# Nanobody design review: HigA family antitoxin

The target is the HigA family addiction module antitoxin from Paraburkholderia tropica.

Target sequence: MAITHPTARIMSIRTSPPLHPGEILREHVLPALGHSIATAADELSVSRSRLAHVIHERTTLSCEMAIRIEKWLRNIPGGGTADQWISLQTAFDLWRAREKGIIGVQRLPDSAFRFR

Starting nanobody, numbered sequentially rather than by an antibody scheme: QVQLVESGGGSVQAGGSLRLSCVASGDFRRIVDLGWFRQAPGKEREGVAALRKVFGTTYYADSVKGRFTVSLDNAKNTVYLQMNSLKPEDTALYYCAAAKRFARITTDPEKYDYWGQGTQVTVSA

Modelled complex:
């Protein structure tokens, strides 16, 4: 009987998603500053709509936005570098892509690496 | 609401090492910073180390820099304090603490919202 055990197959899928940078901005940064989305957008020199889309996880956090956030929080130790903010977005995107699944990729055999 | 439970304390000779653990339960996702504090008899509680959870940024008191290392295992919701080259003056009750506010990373105990019960570390000469 070849029964695939659901627990073993879904163990990595049952973990919580990585934190999205929008969640951190919405749940931690803005409340700590006491700033509205409109106020934060003015400080970041972006439109309110553009910032709201990031905060509500409707668009990815771009490299430009990550640099704006790094500069914005520069005087707050631990406010995050642009690289750190981008890494949060990348980790979330990879998690989403793995959940969706990628099929049809052929595994390269060991014999493909021949040196003489 | 977050509950913090420390473990790993004990007695060790000077120069020795200990690793403290702090297991967090409850609403851990909303925690921004984790910290280690200590209180020796007759002294004020003092900050030892702090860690910004999401970025892994660390901050240390001058008295422990180079000897202590704070780290986090997100899969286990557990923060660690690796204590090396221990001295008798490191003898104290050690507390784990957590903060939910996004502010500057700090070892100021007034900035921390949740506290564990403490674990005793005793370093003999």
């Amino acid at each position: 009987m070849a029964i695939t055990h659901p627990t073993a197959r879904i163990m990595s899928i049952r973990t919580s998603p990585p934190l999205h940078p929008g969640e951190i901005l919405r749940e931690h940064v803005l409340p700590a500053l006491g700033h509205s989305i409109a106020t934060a957008a003015d400080e970041l020199s972006v439109s309110r709509s553009r910032l709201a889309h990031v905060i509500h996880e409707r668009t990815t956090l771009s490299c430009e936005m990550a640099i704006r956030i790094e500069k914005w929080l520069r005087n707050i130790p631990g406010g995050g570098t642009a690289d750190q903010w981008i890494s949060l977005q990348t980790a979330f995107d990879l998690w989403r892509a793995r959940e969706k699944g990628i099929i049809g990729v052929q595994r390269l055999p060991d014999s493909a690496f021949r040196f003489r | 609401q977050v509950q913090l439970v420390e473990s790993g304390g004990g007695s060790v000779q000077a120069g020795g090492s200990l690793r403290l653990s702090c297991v967090a339960s409850g609403d851990f996702r909303r925690i921004v910073d984790l910290g280690w504090f200590r209180q020796a008899p007759g002294k004020e509680r003092e900050g030892v180390a702090a860690l910004r959870k999401v970025f892994g940024t660390t901050y240390y008191a001058d008295s422990v820099k180079g000897r202590f290392t704070v780290s986090l295992d997100n899969a286990k919701n557990t923060v660690y304090l690796q204590m090396n080259s221990l001295k008798p003056e490191d003898t104290a009750l050690y507390y784990c603490a957590a903060a939910k506010r996004f502010a500057r990373i700090t070892t100021d105990p007034e900035k921390y919202d949740y506290w564990g019960q403490g674990t005793q570390v005793t370093v003999s000469a």

All structures and outcomes here are computed predictions, and none has been tested in the laboratory.

## CDR contacts with the target's loops and the His28 helix

Candidate 1, p.Arg52Ser/p.Phe102Leu, is predicted to bind worse than the starting design, which serves as the baseline. In that design, Arg52 of CDR2 lies against target Gly78 and hydrogen-bonds to its backbone, while Phe102 of CDR3 sits among target His28, Val29, Leu73 and Gly79. The variant cannot be placed reliably on the target. Serine lacks arginine's reach and leucine lacks the aromatic face, but the two effects cannot be separated here.

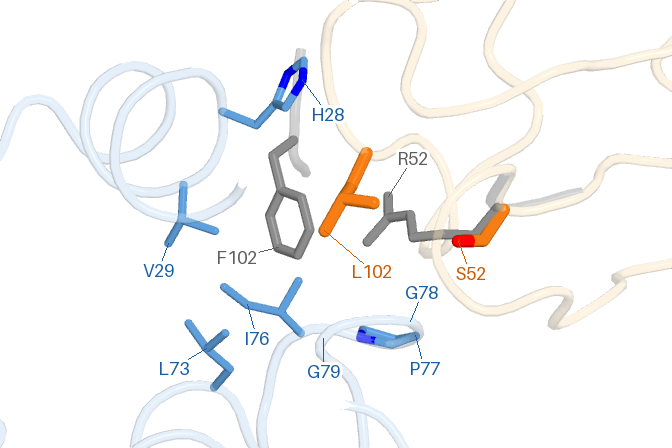
Substitutions p.Arg52Ser/p.Phe102Leu laid onto the baseline pose, with old side chains in gray, new ones in orange, and target residues including His28, Val29, Leu73 and Gly78 in blue. Dashes in these pictures mark polar contacts in a single prediction; the text goes by what most predictions agree on, which may be fewer bonds.

With p.Arg29Lys, candidate 2, predicted affinity decreases. Arg29 of CDR1 forms a salt bridge with target Glu23, hydrogen-bonds to the backbone of target Pro17 and rests on target Leu19. Lysine keeps the charge, yet no dependable binding mode emerges. This suggests that the site needs arginine's flat guanidinium group, which can donate hydrogen bonds across a wider span.

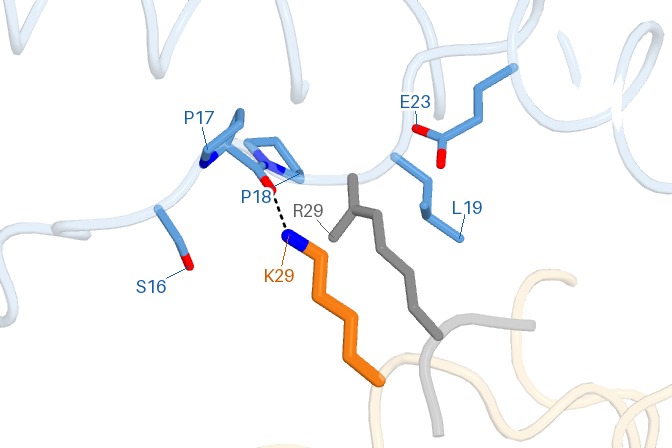
Substitution p.Arg29Lys beside target Ser16, Pro17, Pro18, Leu19 and Glu23.

Candidate 3 carries p.Phe102Met, and the modelled interface deteriorates. Methionine is hydrophobic, but the binder's position becomes uncertain, so its contacts cannot be read. A flexible chain is probably a poor replacement for the rigid ring that spans target His28, Val29, Leu73 and Gly79.

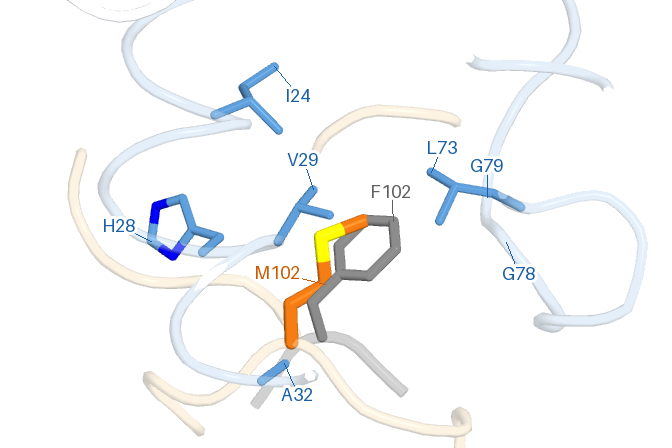
Substitution p.Phe102Met among target residues including Ile24, His28, Val29, Leu73 and Gly79.

Candidate 4, p.Arg29Met/p.Phe102Asn, is predicted to bind worse. Methionine cannot reproduce the salt bridge to target Glu23, and asparagine offers a small polar amide to the largely nonpolar patch around target Val29 and Leu73. Either change could explain why the complex has no trustworthy arrangement.

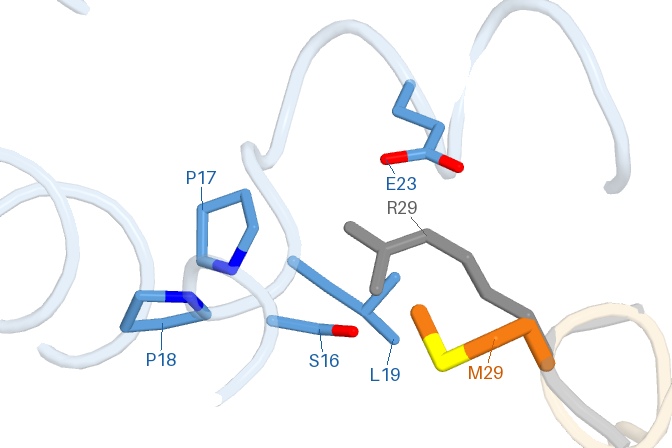
Substitution p.Arg29Met laid onto the baseline pose, near target Pro17, Leu19 and Glu23.

Predicted affinity decreases for candidate 5, p.Arg52Lys. The baseline arginine hydrogen-bonds to the backbone of target Gly78, whereas the lysine variant has no well-defined placement. Positive charge alone appears insufficient, and arginine's length and hydrogen-bonding geometry may be what this target loop requires.

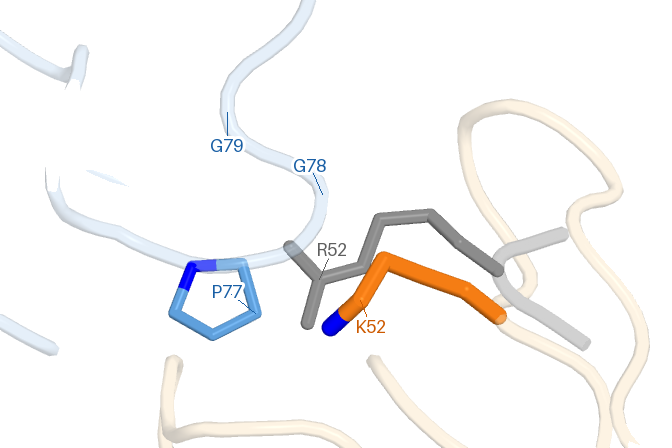
Substitution p.Arg52Lys next to target Pro77, Gly78 and Gly79.

In candidate 6, p.Arg52Leu, the modelled interface deteriorates. Leucine offers nonpolar surface but no side-chain donor for target Gly78, and the binder's orientation is again unresolved. Together with the lysine result, this points to a specific role for arginine.

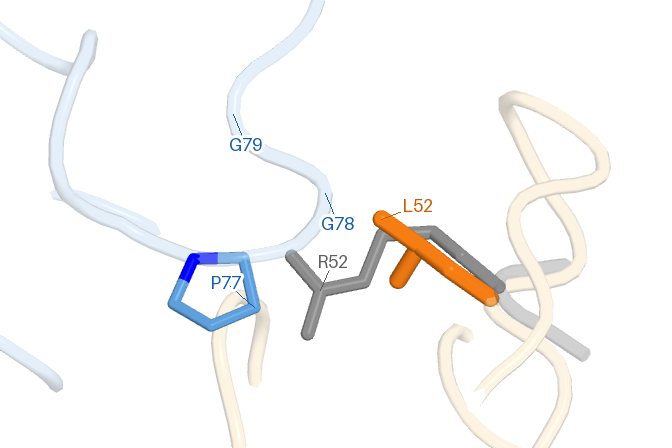
Substitution p.Arg52Leu next to target Pro77, Gly78 and Gly79.

Candidate 7 combines p.Arg30Ser/p.Phe102His and is predicted to bind worse. Arg30 of CDR1 only grazes target Glu27 and His28 in the baseline, while binder Phe102 is closely engaged. Histidine's smaller, more polar ring is a plausible cause, but the substitutions come together and the variant yields no reliable contacts to distinguish them.

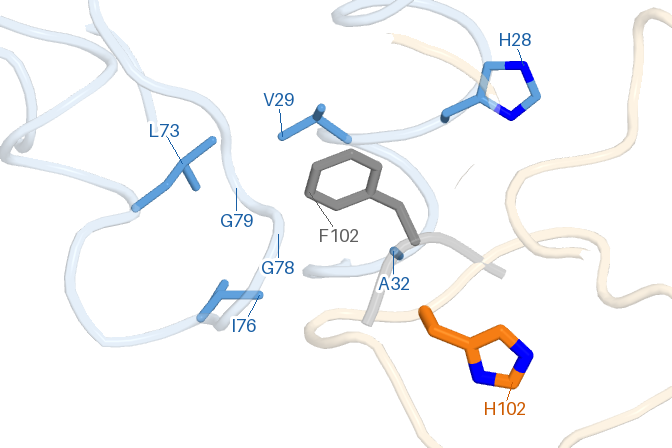
Substitution p.Phe102His laid onto the baseline pose, among target residues including His28, Val29, Leu73 and Gly79.

For candidate 8, p.Arg29Asp/p.Val32His, predicted affinity decreases. Aspartate would bring a negative charge to the position that pairs with target Glu23, and histidine would add bulk where Val32 of CDR1 meets target His28. Repulsion and crowding are both only inferences, since the variant's placement is uncertain. The starting design remains the baseline.

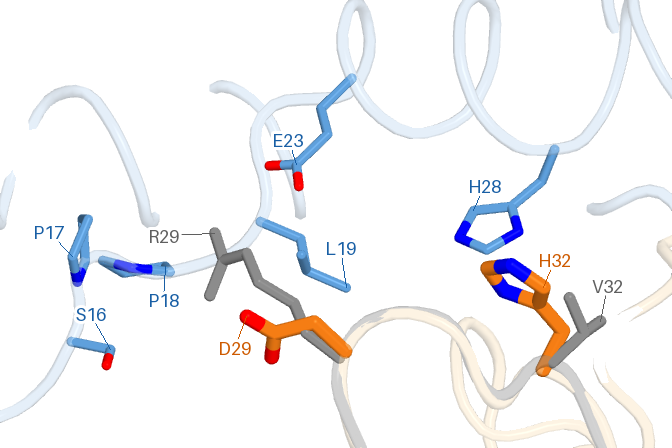
Substitutions p.Arg29Asp/p.Val32His laid onto the baseline pose, near target Pro17, Leu19, Glu23 and His28.

## CDR3 between target Pro77 and the His28 helix

Candidate 9 introduces p.Ala103Pro/p.Arg104Pro, and the modelled interface improves. Binder Ala103 brushes target Ile76 and Pro77, whereas Pro103 lightly meets target Ala32. Binder Arg104 rests on target Pro77, and Pro104 extends that contact to target Ile76. Proline restricts the backbone and presents a compact nonpolar ring, so the pair may hold CDR3 in a shape that suits this loop. Neither substitution is tested alone, and both enter the baseline.

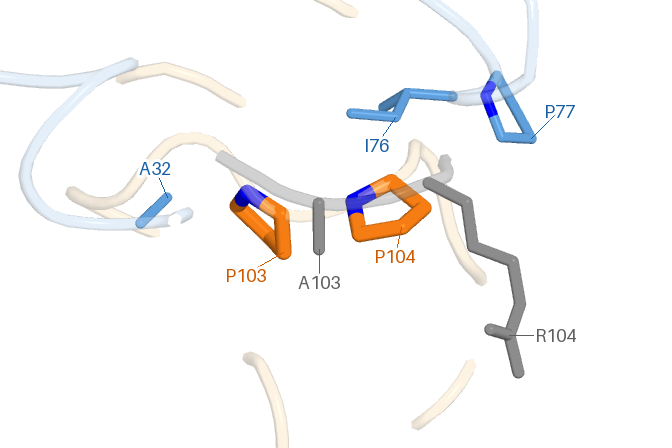
Substitutions p.Ala103Pro/p.Arg104Pro with target Ala32, Ile76 and Pro77.

Candidate 10, p.Arg30Asn/p.Phe102Asn, is predicted to bind worse than this new baseline. Binder Arg30 now forms a salt bridge with target Glu27, which Asn30 exchanges for a glancing contact with target His28. Binder Asn102 holds none of phenylalanine's contacts with target His28, Val29 and Gly79.

The binder also shifts. Its Phe55 reaches target Gly79, but its Arg52 loses the hydrogen bond to target Gly78, and its Ile105 loses both packing and a backbone hydrogen bond with target Pro77. The replaced side chains may therefore help position their neighbours, although their individual shares are unknown.

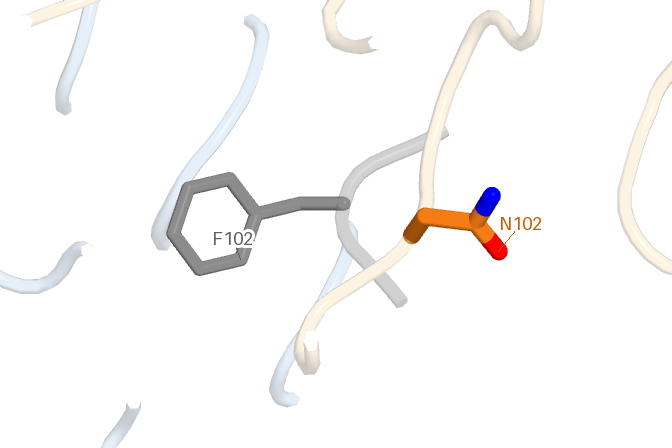
Substitution p.Phe102Asn, with the old binder laid onto the new pose and no target residue close enough to draw.

## CDR2 near target Leu88, and the CDR3 periphery

With p.Val54Ala, candidate 11, predicted affinity increases. Val54 of CDR2 contacts target Ile24, while the smaller alanine lies against target Leu88. Elsewhere, binder Arg29 gains a hydrogen bond to the backbone of target Pro18 and closer packing with target Glu23. Removing a branched side chain may let the binder settle more comfortably against these helices. Ala54 is carried forward.

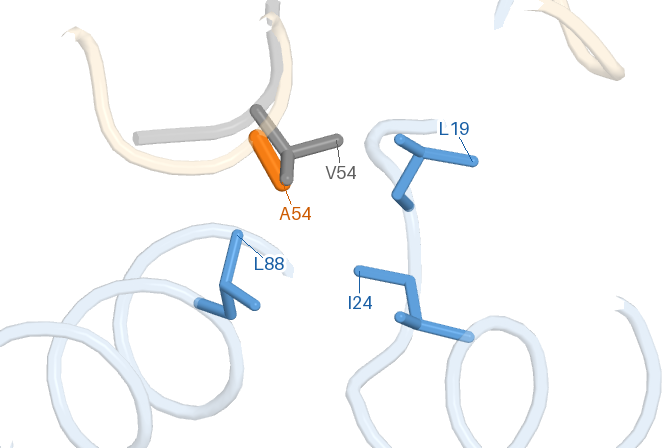
Substitution p.Val54Ala with target Leu19, Ile24 and Leu88.

Candidate 12, p.Thr107Leu, is predicted to bind better and becomes the baseline. Neither threonine nor leucine at this CDR3 position makes a persistent contact with the target, so the contacts do not explain the gain. An effect on the loop's own conformation is possible.

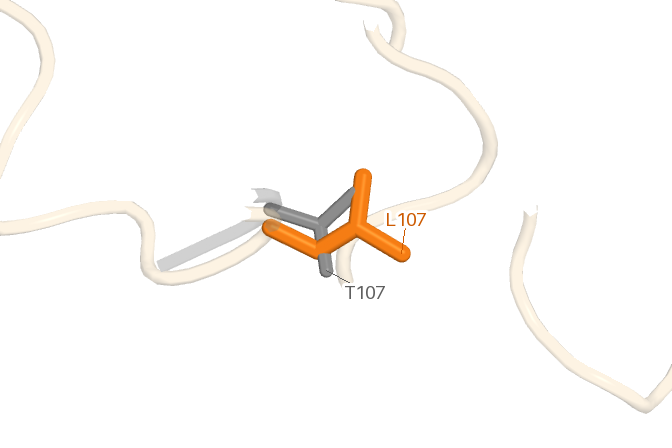
Substitution p.Thr107Leu, with no target residue close enough to draw.

## The aromatic contacts and the target's Glu23 site

Candidate 13 makes p.Phe102Leu alone, and predicted affinity decreases sharply. Leucine still meets target His28 and Val29 but no longer reaches target Gly79. Binder Arg29 also loses its hydrogen bond to target Pro18 and its contact with target Leu19. As with methionine, hydrophobicity seems insufficient without a broad ring to bridge the target's helix and glycine-rich loop.

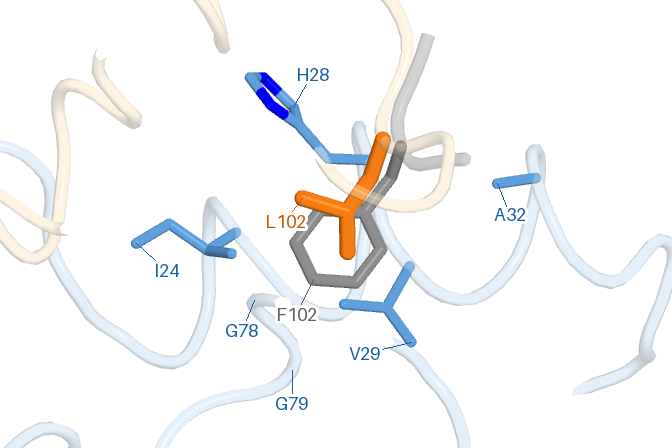
Substitution p.Phe102Leu among target residues including Ile24, His28, Val29 and Gly79.

The modelled interface improves in candidate 14, p.Phe102Trp/p.Ile105Leu. Tryptophan keeps the contacts with target His28, Val29 and Gly79 and, relative to the current baseline, adds target Ile24 and Leu73. Binder Leu105 preserves isoleucine's packing and backbone hydrogen bond with target Pro77. The backbone of binder Phe55 gains a hydrogen bond to target Gln84, while binder Arg30 loses its salt bridge to target Glu27.

Fuller coverage of the nonpolar patch by the larger indole ring is a reasonable explanation, but a contribution from Leu105 cannot be excluded. Both substitutions join the baseline.

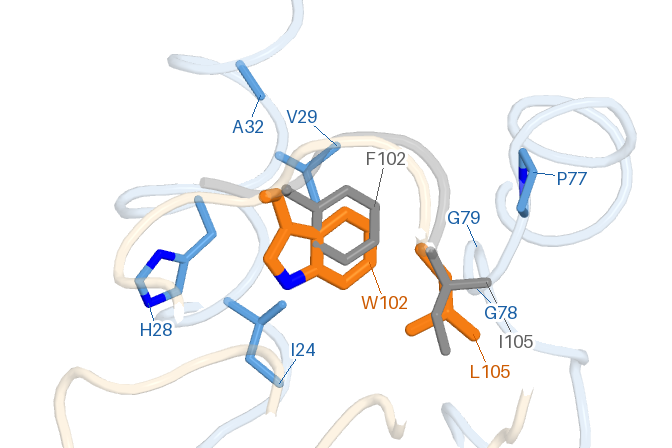
Substitutions p.Phe102Trp/p.Ile105Leu with target residues including Ile24, His28, Val29, Pro77 and Gly79.

Candidate 15, p.Arg29Lys/p.Leu105Ile, is predicted to bind far worse. Lys29 gives up arginine's contacts with target Pro17, Leu19 and Glu23. It instead lies against target Glu27, forms a backbone hydrogen bond with target His28 and approaches the like charge of target Arg26. Binder Ile105 has no lasting hold on target Pro77.

Binder Arg30, Ala54 and Trp102 gain contacts with target Glu27, Ile24 and Gly78, respectively. However, binder Arg52 no longer rests on target Gly78, and binder Phe55 and Thr57 lose their hydrogen bonds to target Gln84. Lysine is the likelier cause, since it is unfavorable alone in candidate 2 and Ile105 engages the target in earlier baselines, but this pair does not isolate it.

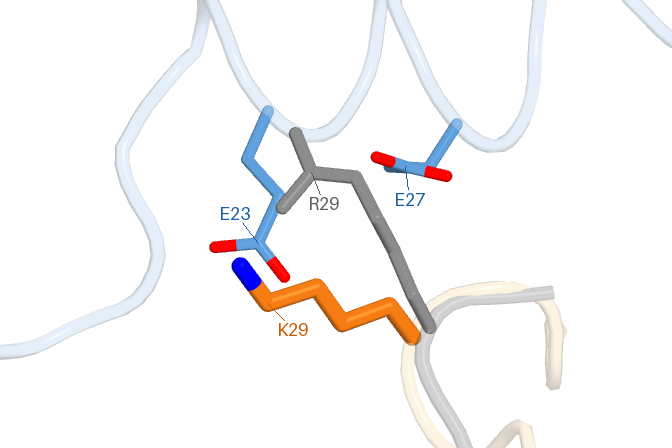
Substitution p.Arg29Lys, with the old binder laid onto the new pose, near target Glu23 and Glu27.

In candidate 16, p.Phe55Leu, the modelled interface deteriorates markedly. Phe55 of CDR2 lies across target Gly80, Gln84, Trp85 and Leu88. Leucine retains the helical contacts and the backbone hydrogen bond to target Gln84, but loses target Gly80. Binder Leu105 gains contact with target Gly78, while binder Arg29 and Trp102 lose contact with target Leu19 and Gly79, respectively. The phenyl ring probably helps seat the whole binder, which would explain a large penalty for a modest local change.

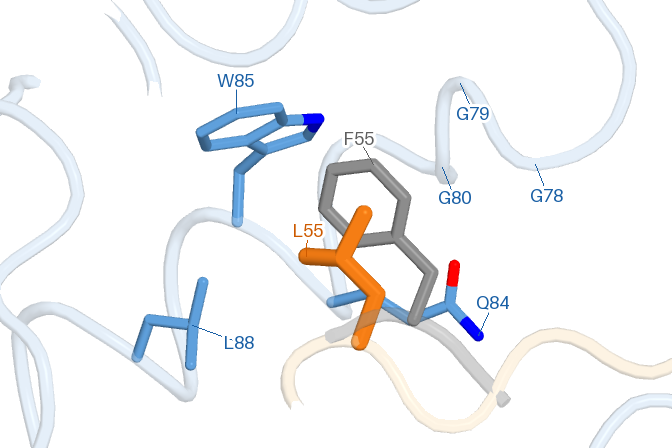
Substitution p.Phe55Leu with target residues including Gly80, Gln84, Trp85 and Leu88.

## The whole interface

The best design overall is candidate 14, which carries p.Val54Ala/p.Phe102Trp/p.Ala103Pro/p.Arg104Pro/p.Ile105Leu/p.Thr107Leu. It is predicted to bind far better than the starting nanobody, and its interface is modelled with confidence.

Final sequence: QVQLVESGGGSVQAGGSLRLSCVASGDFRRIVDLGWFRQAPGKEREGVAALRKAFGTTYYADSVKGRFTVSLDNAKNTVYLQMNSLKPEDTALYYCAAAKRWPPLTLDPEKYDYWGQGTQVTVSA

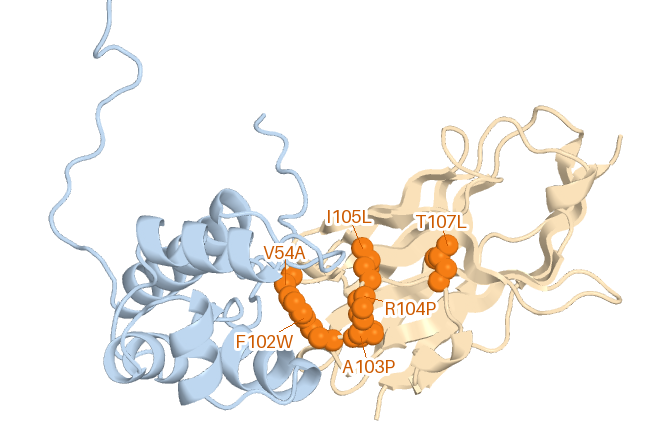
The final complex, with the target in pale blue, the binder in pale orange and side chains that differ from the start as orange spheres.

The predictions favor aromatic side chains where the target's helices meet its glycine-rich loop. Binder position 102 suits a large ring against target Ile24, His28, Val29, Leu73 and Gly79, with tryptophan, introduced alongside Leu105, giving the best result. Binder position 55 favors phenylalanine over leucine against target Gly80, Gln84, Trp85 and Leu88.

They also favor arginine at binder position 29, for target Glu23 and the Pro17 backbone, and at position 52, for the target's Gly78 backbone. Around these anchors, the preferred binder has a small residue at 54, the proline pair at 103 and 104, a backbone hydrogen bond from 105 to target Pro77, and leucine at 107 for reasons that remain unclear. Binder Val32 and Thr57 contact target His28 and Gln84, respectively, but neither is varied alone. The salt bridge from binder Arg30 appears dispensable.

On these predictions, the changes to avoid are lysine in place of either anchoring arginine, leucine at 52 or 55, and leucine or methionine at 102. Smaller polar residues at 102 and neutral or acidic residues at 29 also look unfavorable, although they appear only in combination with other substitutions.